Mutating a nanobody against Pontimonas thioredoxin

The target is thioredoxin from Pontimonas: MPVTITLIGKPGCHLCDDARAVIAEVADDALDVEFDEVSLDDNPLWSELYGELIPVVLVNGKELAHWRVDKKELSHAVNTALAEAS

The starting nanobody, numbered sequentially rather than by an antibody scheme: QVQLVESGGGLVQTGDSLRLSCAASGRTENLNILGWFRQAPGKERELVAAIFIVFGPTYYADFAKGRFTISRDNAKNMLYLRMSSLKPEDTAVYYCAAFEPIYVGRRAVLEIYWGQGTQVTVSS

Computed backbone of the complex, before any changes:
């Protein structure tokens, strides 16, 4: 079962671009990792709740970080989730 | 599997204070956000305030800033909304809400659990 990294963000968000780059590095280093984005532009409820916190990174739905995400922290969370799935 | 039960609503006068309570039960360990919404007659349901369980910050709608305070008692699984300086415009049914991210495939969706609501009526 793959581990899913979810980014809550929007287009034109510079901090979101930084988060995407960190996620790409972590996803490149691991098997069975999936990535998806929730865009606030098309999701009014998400925008109301998360609008001042974006970018938000979830690992299998668990809130990991907001505004900035550390590569080591994300790698650890992903590896922990992969171990639990096996 | 989350159950939310609101209490504390009622009829009050302009300028009064009122505290709403919400008891959460069931499988609450995966919830990310707890909040209060309200719906006045003929209007859409709107967010009043929210609290992030893991991250910690609180959110307030503009009409609530300076007048309303959201708080949580972790030990009792209780969510509160303290409302002060109440106005007739605050008349609405107030709903407790809880949010859990769930997945349909890889797509995250917010599962929403609602209480049944408690009426607040502010007379002039």
């Amino acid at each position: 079962m793959p581990v899913t990294i979810t980014l809550i963000g929007k287009p034109g968000c510079h901090l979101c671009d930084d988060a995407r780059a960190v996620i790409a590095e972590v996803a490149d280093d691991a098997l069975d990792v999936e990535f998806d984005e929730v865009s606030l532009d098309d999701n009014p409820l998400w925008s109301e709740l998360y609008g001042e916190l974006i970018p938000v990174v979830l690992v299998n739905g668990k809130e990991l970080a907001h505004w900035r995400v550390d590569k080591k922290e994300l790698s650890h969370a992903v590896n922990t989730a992969l171990a639990e799935a096996s | 599997q989350v159950q939310l039960v609101e209490s504390g609503g009622g009829l009050v006068q302009t300028g009064d204070s009122l505290r709403l309570s919400c008891a959460a039960s069931g499988r609450t360990e995966n919830l990310n956000i707890l909040g209060w919404f309200r719906q006045a007659p003929g209007k859409e349901r709107e967010l009043v305030a929210a609290i992030f369980i893991v991250f910690g910050p609180t959110y307030y709608a503009d009409f609530a800033k300076g007048r309303f305070t959201i708080s949580r008692d972790n030990a009792k699984n209780m969510l509160y909304l303290r409302m002060s300086s109440l106005k007739p415009e605050d008349t609405a049914v107030y709903y407790c809400a809880a949010f859990e991210p769930i997945y349909v495939g890889r797509r995250a969706v917010l599962e929403i659990y609602w209480g049944q609501g408690t009426q607040v009526t502010v007379s002039s």

However plausible they seem, all structures and binding effects described here are computed predictions, not measurements.

Step 1. Pro101Gln, in the nanobody's CDR3, is disfavored by the calculation. Glutamine keeps proline's contacts with target Leu58 and Gly61 and adds a hydrogen bond to the Gly61 backbone. Elsewhere, binder Arg106 trades its packing on target Asp36 for a salt bridge with Glu34, and binder Asn32 stops packing against target Glu63. The new polar bonds may not repay the cost of drawing an amide out of water beside a leucine. The starting design remains the incumbent, the best so far.

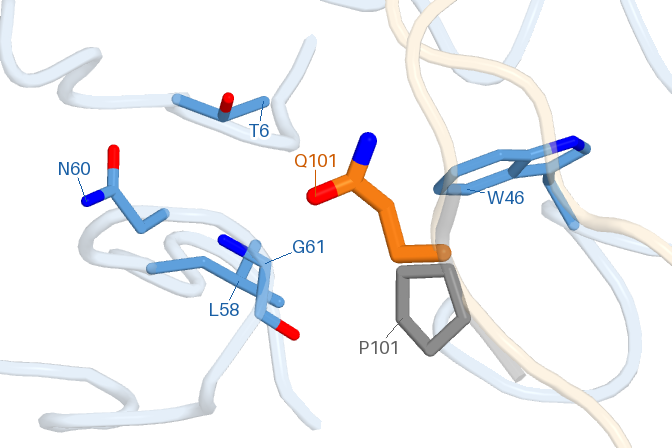
Pro101Gln near target Trp46, Leu58 and Gly61, with the old side chain in gray, the new one in orange and target residues in blue. These views use one predicted model apiece and draw its polar contacts as dashes; the text counts only contacts that most of the models share.

Step 2. Ala108Arg, also in CDR3, is strongly disfavored. The alanine only grazes target Thr6, Asp36, Val38 and Trp46, and with arginine there the model finds no reliable binding arrangement. A long, charged side chain probably lacks room among these residues, even with an aspartate nearby. Alanine stays.

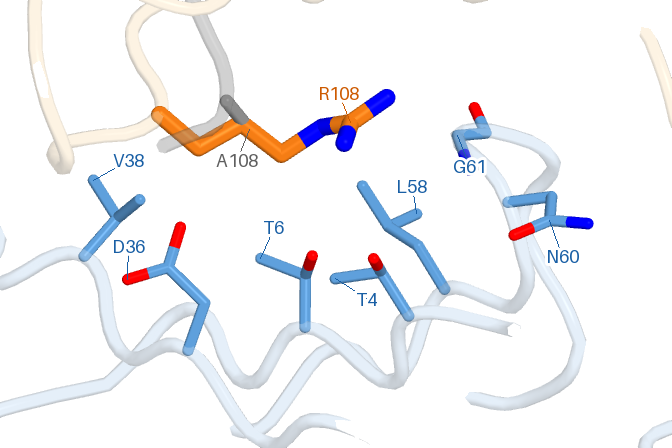
Ala108Arg with target Thr6, Asp36 and Val38.

Step 3. Arg106Gly makes essentially no difference to the calculation. The CDR3 arginine rests against Asp36 on a target strand, whereas glycine hardly reaches it. The backbone of binder Ala108 gains a hydrogen bond to that aspartate, which may offset the loss. The incumbent is unchanged.

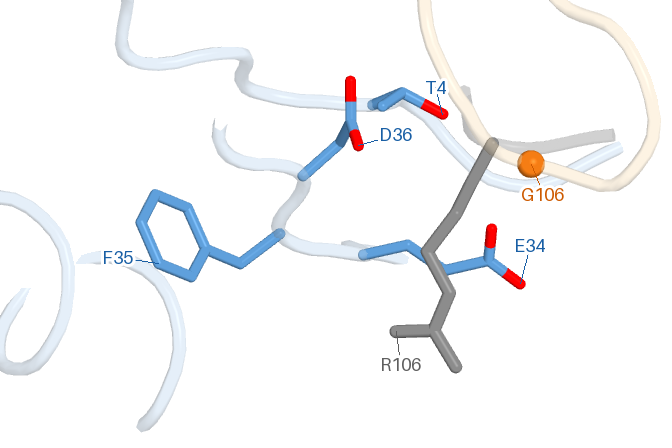
Arg106Gly beside target Glu34 and Asp36.

Step 4. The calculation strongly disfavors Tyr103Ser. This CDR3 tyrosine lies against target Thr4, Asn60 and Gly61, and hydrogen bonds to Thr6 and the Gly61 backbone. Serine retains only a faint contact with Thr4, and binder Arg106 also comes away from target Asp36. Although serine has a hydroxyl, it seems too short to bridge the target's strand and loop, so tyrosine is kept.

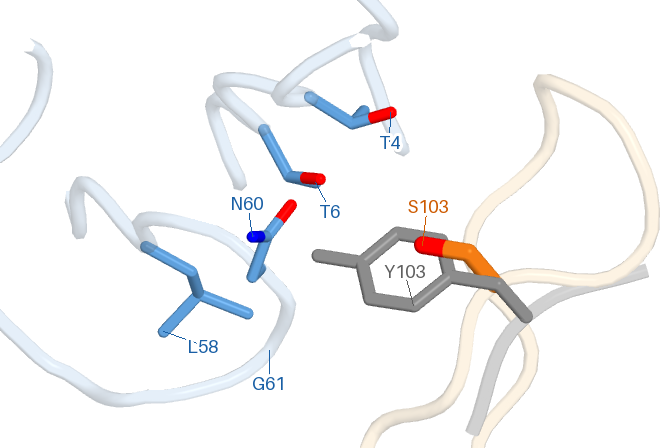
Tyr103Ser among target Thr4, Thr6, Asn60 and Gly61.

Step 5. Tyr103Ile is disfavored, though less severely. Isoleucine preserves the contacts with target Thr4, Asn60 and Gly61 but makes neither hydrogen bond. Binder Ala108 settles against target Thr6, while binder Phe55 and Arg106 lose target Val56 and Asp36, respectively. Together, the two substitutions suggest that bulk supplies part of tyrosine's value and hydrogen bonding another part. The incumbent stands.

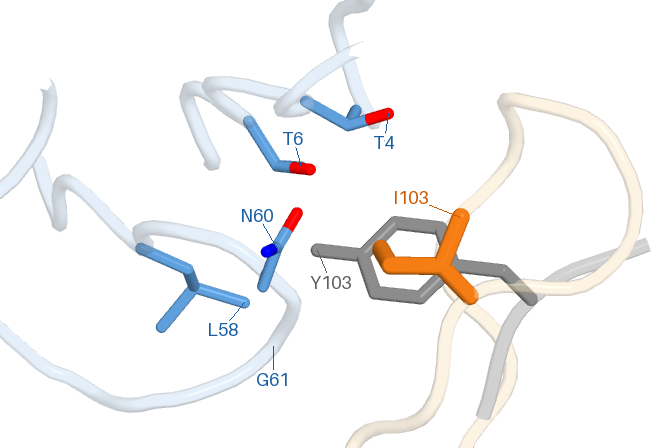
Tyr103Ile among target Thr4, Thr6, Asn60 and Gly61.

Step 6. Leu110Lys is strongly disfavored by the calculation. The CDR3 leucine sits against Trp46 on a target helix, and the lysine variant yields no trustworthy model of the complex. There are thus no new contacts to inspect, but placing a charge where a nonpolar side chain covers the tryptophan is a likely cause. Leucine is retained.

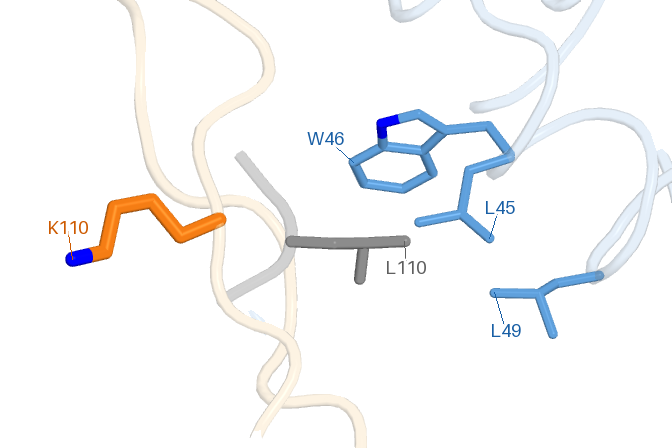
Leu110Lys, overlaid on the incumbent's pose, with target Leu45, Trp46 and Leu49.

Step 7. Pro101Ile is favored by the calculation. Where proline touches target Leu58 and Gly61, isoleucine reaches Ile8, Trp46 and Leu58, a nonpolar cluster that should suit it better than it would glutamine. Binder Leu47 and Ala50 also gain target Leu49, and binder Phe99 gains Trp46. These gains apparently outweigh binder Asn32 losing its hydrogen bond to target Gly61 and its packing on Glu63, and binder Phe55 losing Val56. This variant becomes the incumbent.

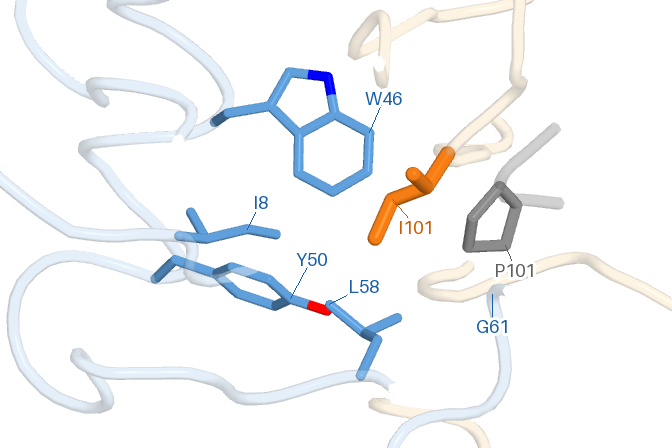
Pro101Ile with target Ile8, Trp46, Leu58 and Gly61.

Step 8. The calculation favors Pro57Ile, in CDR2. In the incumbent, proline only brushes target Leu53, whereas isoleucine lies against target His66. Binder Asn32 recovers both lost interactions, and binder Phe55 exchanges target Leu64 for Leu53, although the recent contacts of binder Leu47 and Ala50 with Leu49 disappear. The benefit may come from a longer nonpolar side chain or from freeing the backbone of proline's constraint. Ile57 joins Ile101 in the incumbent.

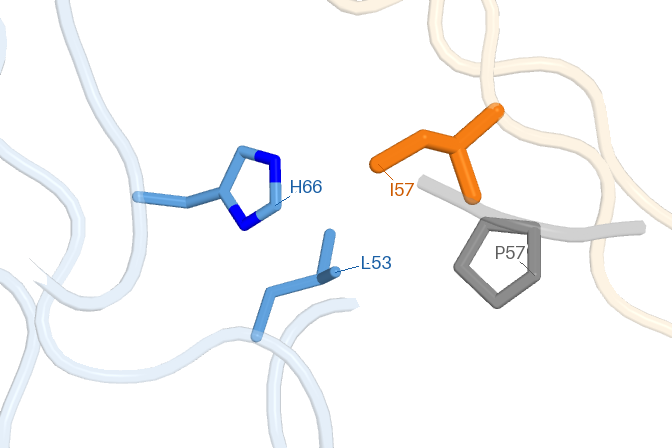
Pro57Ile near target Leu53 and His66.

Step 9. Arg106Gly, now on a background carrying both isoleucines, is neither favored nor disfavored. Glycine again gives up nearly all contact with target Asp36, but binder Arg107 forms a salt bridge with that residue and the Ala108 backbone hydrogen bonds to it. Binder Ile101 loses target Leu58. Because its neighbors can engage the aspartate, the side chain of Arg106 appears dispensable, yet removing it brings no gain and it stays.

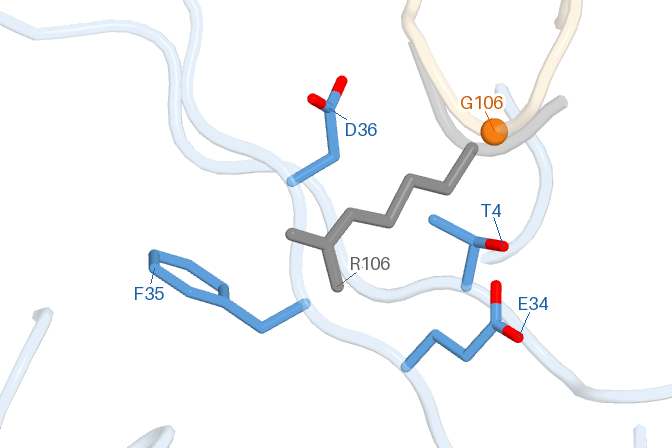
Arg106Gly beside target Glu34 and Asp36.

Step 10. Ile33Trp, in CDR1, is disfavored. Isoleucine touches both Leu49 and Tyr50 on the target helix, while tryptophan touches only Leu49. The broad, rigid ring presumably cannot settle against both, so a larger hydrophobic residue makes fewer contacts. The incumbent keeps Ile33.

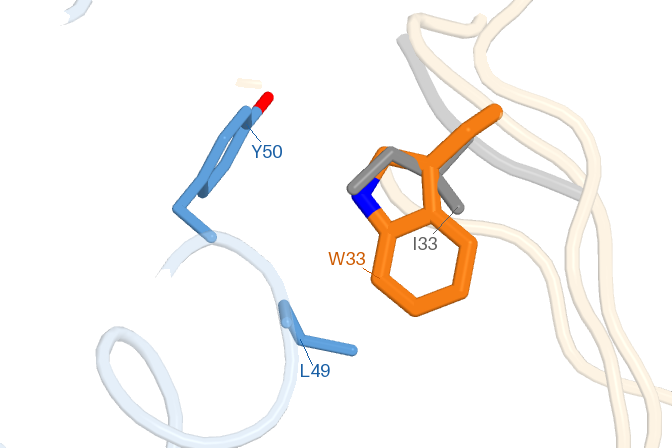
Ile33Trp against target Leu49 and Tyr50.

Step 11. The calculation disfavors Leu110Val. Both side chains contact target Leu45 and Trp46, so the contacts alone do not explain the result. Valine is shorter and may cover them less completely. Taken with the lysine variant, this suggests that the position needs both nonpolar character and sufficient reach, and leucine remains.

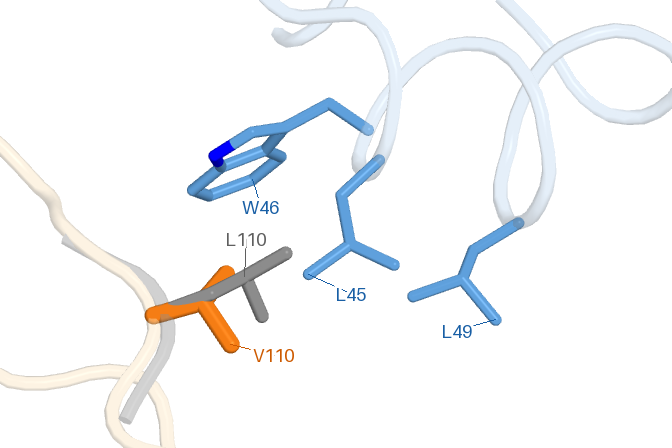
Leu110Val against target Leu45 and Trp46.

Step 12. Phe52Ile, in CDR2, is favored by the calculation. Phenylalanine spans target Leu49, Tyr50 and Leu53, whereas isoleucine keeps only Tyr50. However, binder Asn32 and Ile33 now reach target Trp46, and framework Phe37 of the binder reaches Leu45. Meanwhile binder Phe55, Ile57 and Arg106 lose target Leu53, His66 and Asp36, respectively. One interpretation is that the smaller side chain lets the nanobody sit closer around Leu45 and Trp46. The incumbent now carries Ile52 as well.

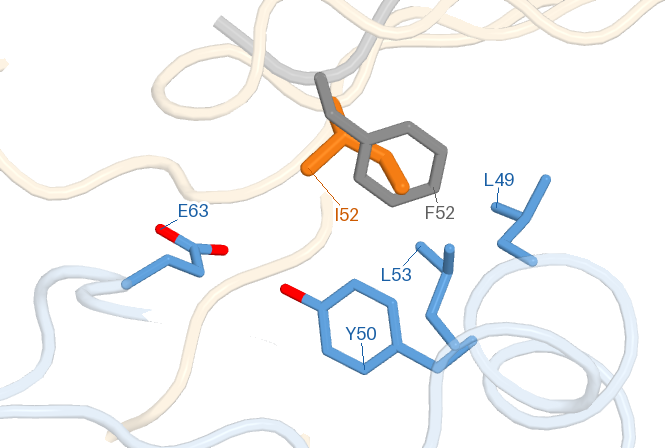
Phe52Ile with target Leu49, Tyr50 and Leu53.

Step 13. Asn32Val, in CDR1, is strongly disfavored. Valine preserves the packing on target Trp46 and Glu63, but cannot make asparagine's hydrogen bonds to Glu63 and the Gly61 backbone. Binder Tyr103 loses its own bond to Gly61, and binder Phe37 leaves target Leu45. The amide seems to anchor a polar network that a nonpolar group of similar size cannot sustain. Asparagine is kept.

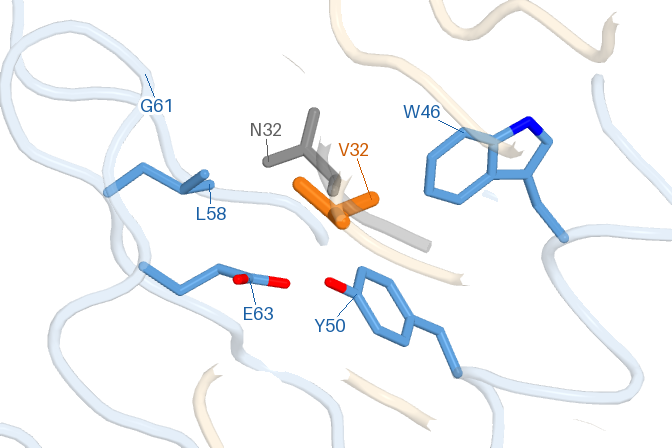
Asn32Val with target Trp46, Gly61 and Glu63.

Step 14. Tyr59Met leaves the calculation about where it was. Either side chain at this CDR2 position rests on target Leu49, and the only contact lost is between binder Phe37 and target Leu45. A nonpolar surface seems sufficient here, with no evident need for the ring or its hydroxyl. The incumbent retains tyrosine.

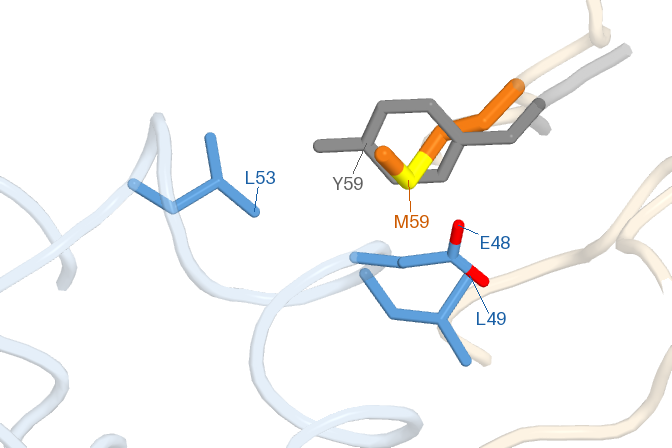
Tyr59Met near target Glu48, Leu49 and Leu53.

Step 15. Ile101Pro, which restores the original CDR3 residue, is disfavored by the calculation. Proline touches target Gly61 in place of isoleucine's Trp46 and Leu58. Binder Asn32 and Ile33 also lose Trp46, and binder Phe37 loses Leu45. New contacts of binder Ile52, Ile57 and Arg106 with target Glu63, His66 and Asp36, respectively, evidently do not compensate. Ile101 therefore still contributes alongside the CDR2 mutations, and it stays.

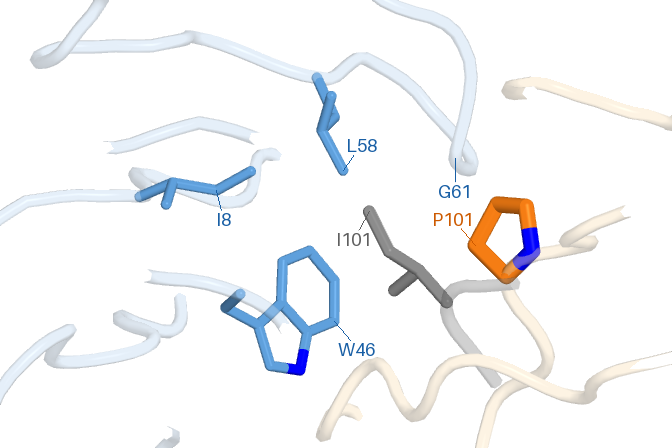
Ile101Pro with target Ile8, Trp46, Leu58 and Gly61.

Step 16. Ile57Met is neutral in the calculation. The CDR2 isoleucine now rests on target Leu53, and methionine keeps that contact while adding His66. Since the extra contact brings no clear benefit, the preference over proline probably reflects general nonpolar character or backbone freedom more than a specific fit to the histidine. The incumbent is unchanged.

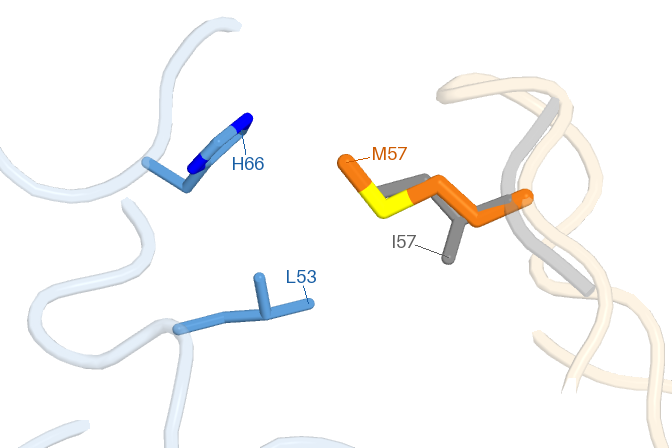
Ile57Met near target Leu53 and His66.

The best design overall is the incumbent from step 12, Phe52Ile + Pro57Ile + Pro101Ile. The calculation strongly favors it over the starting nanobody and models its interface with confidence.

Its sequence is: QVQLVESGGGLVQTGDSLRLSCAASGRTENLNILGWFRQAPGKERELVAAIIIVFGITYYADFAKGRFTISRDNAKNMLYLRMSSLKPEDTAVYYCAAFEIIYVGRRAVLEIYWGQGTQVTVSS

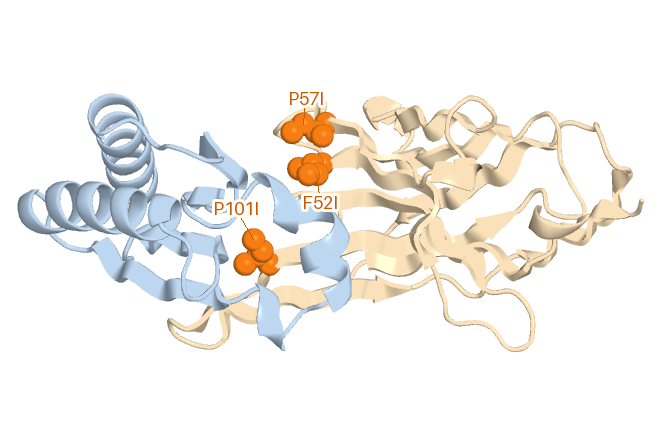
The final complex, with the target in pale blue, the nanobody in pale orange and the side chains that differ from the start as orange spheres.

For this target, the predictions favor nonpolar cover over the helical patch of Leu45, Trp46, Leu49 and Tyr50, supplied by binder Ile33, Phe99, Leu110 and Ile112 with help from the framework. They prefer isoleucine at binder position 101, where it reaches target Trp46 and Leu58. Size needs to match each site: isoleucine does better than an aromatic residue at binder positions 33 and 52, while leucine does better than valine at 110. Binder position 57 accepts isoleucine or methionine, 59 accepts tyrosine or methionine, and 106 can do without its arginine.

Beside that patch, the predictions favor keeping the hydrogen bonds of binder Asn32 and Tyr103, which share the target's Gly61 backbone and bond to Glu63 and Thr6, respectively. They weigh against replacing these two with side chains that cannot make those bonds, and against arginine at binder position 108, lysine at 110, glutamine at 101 and proline at 57 or 101.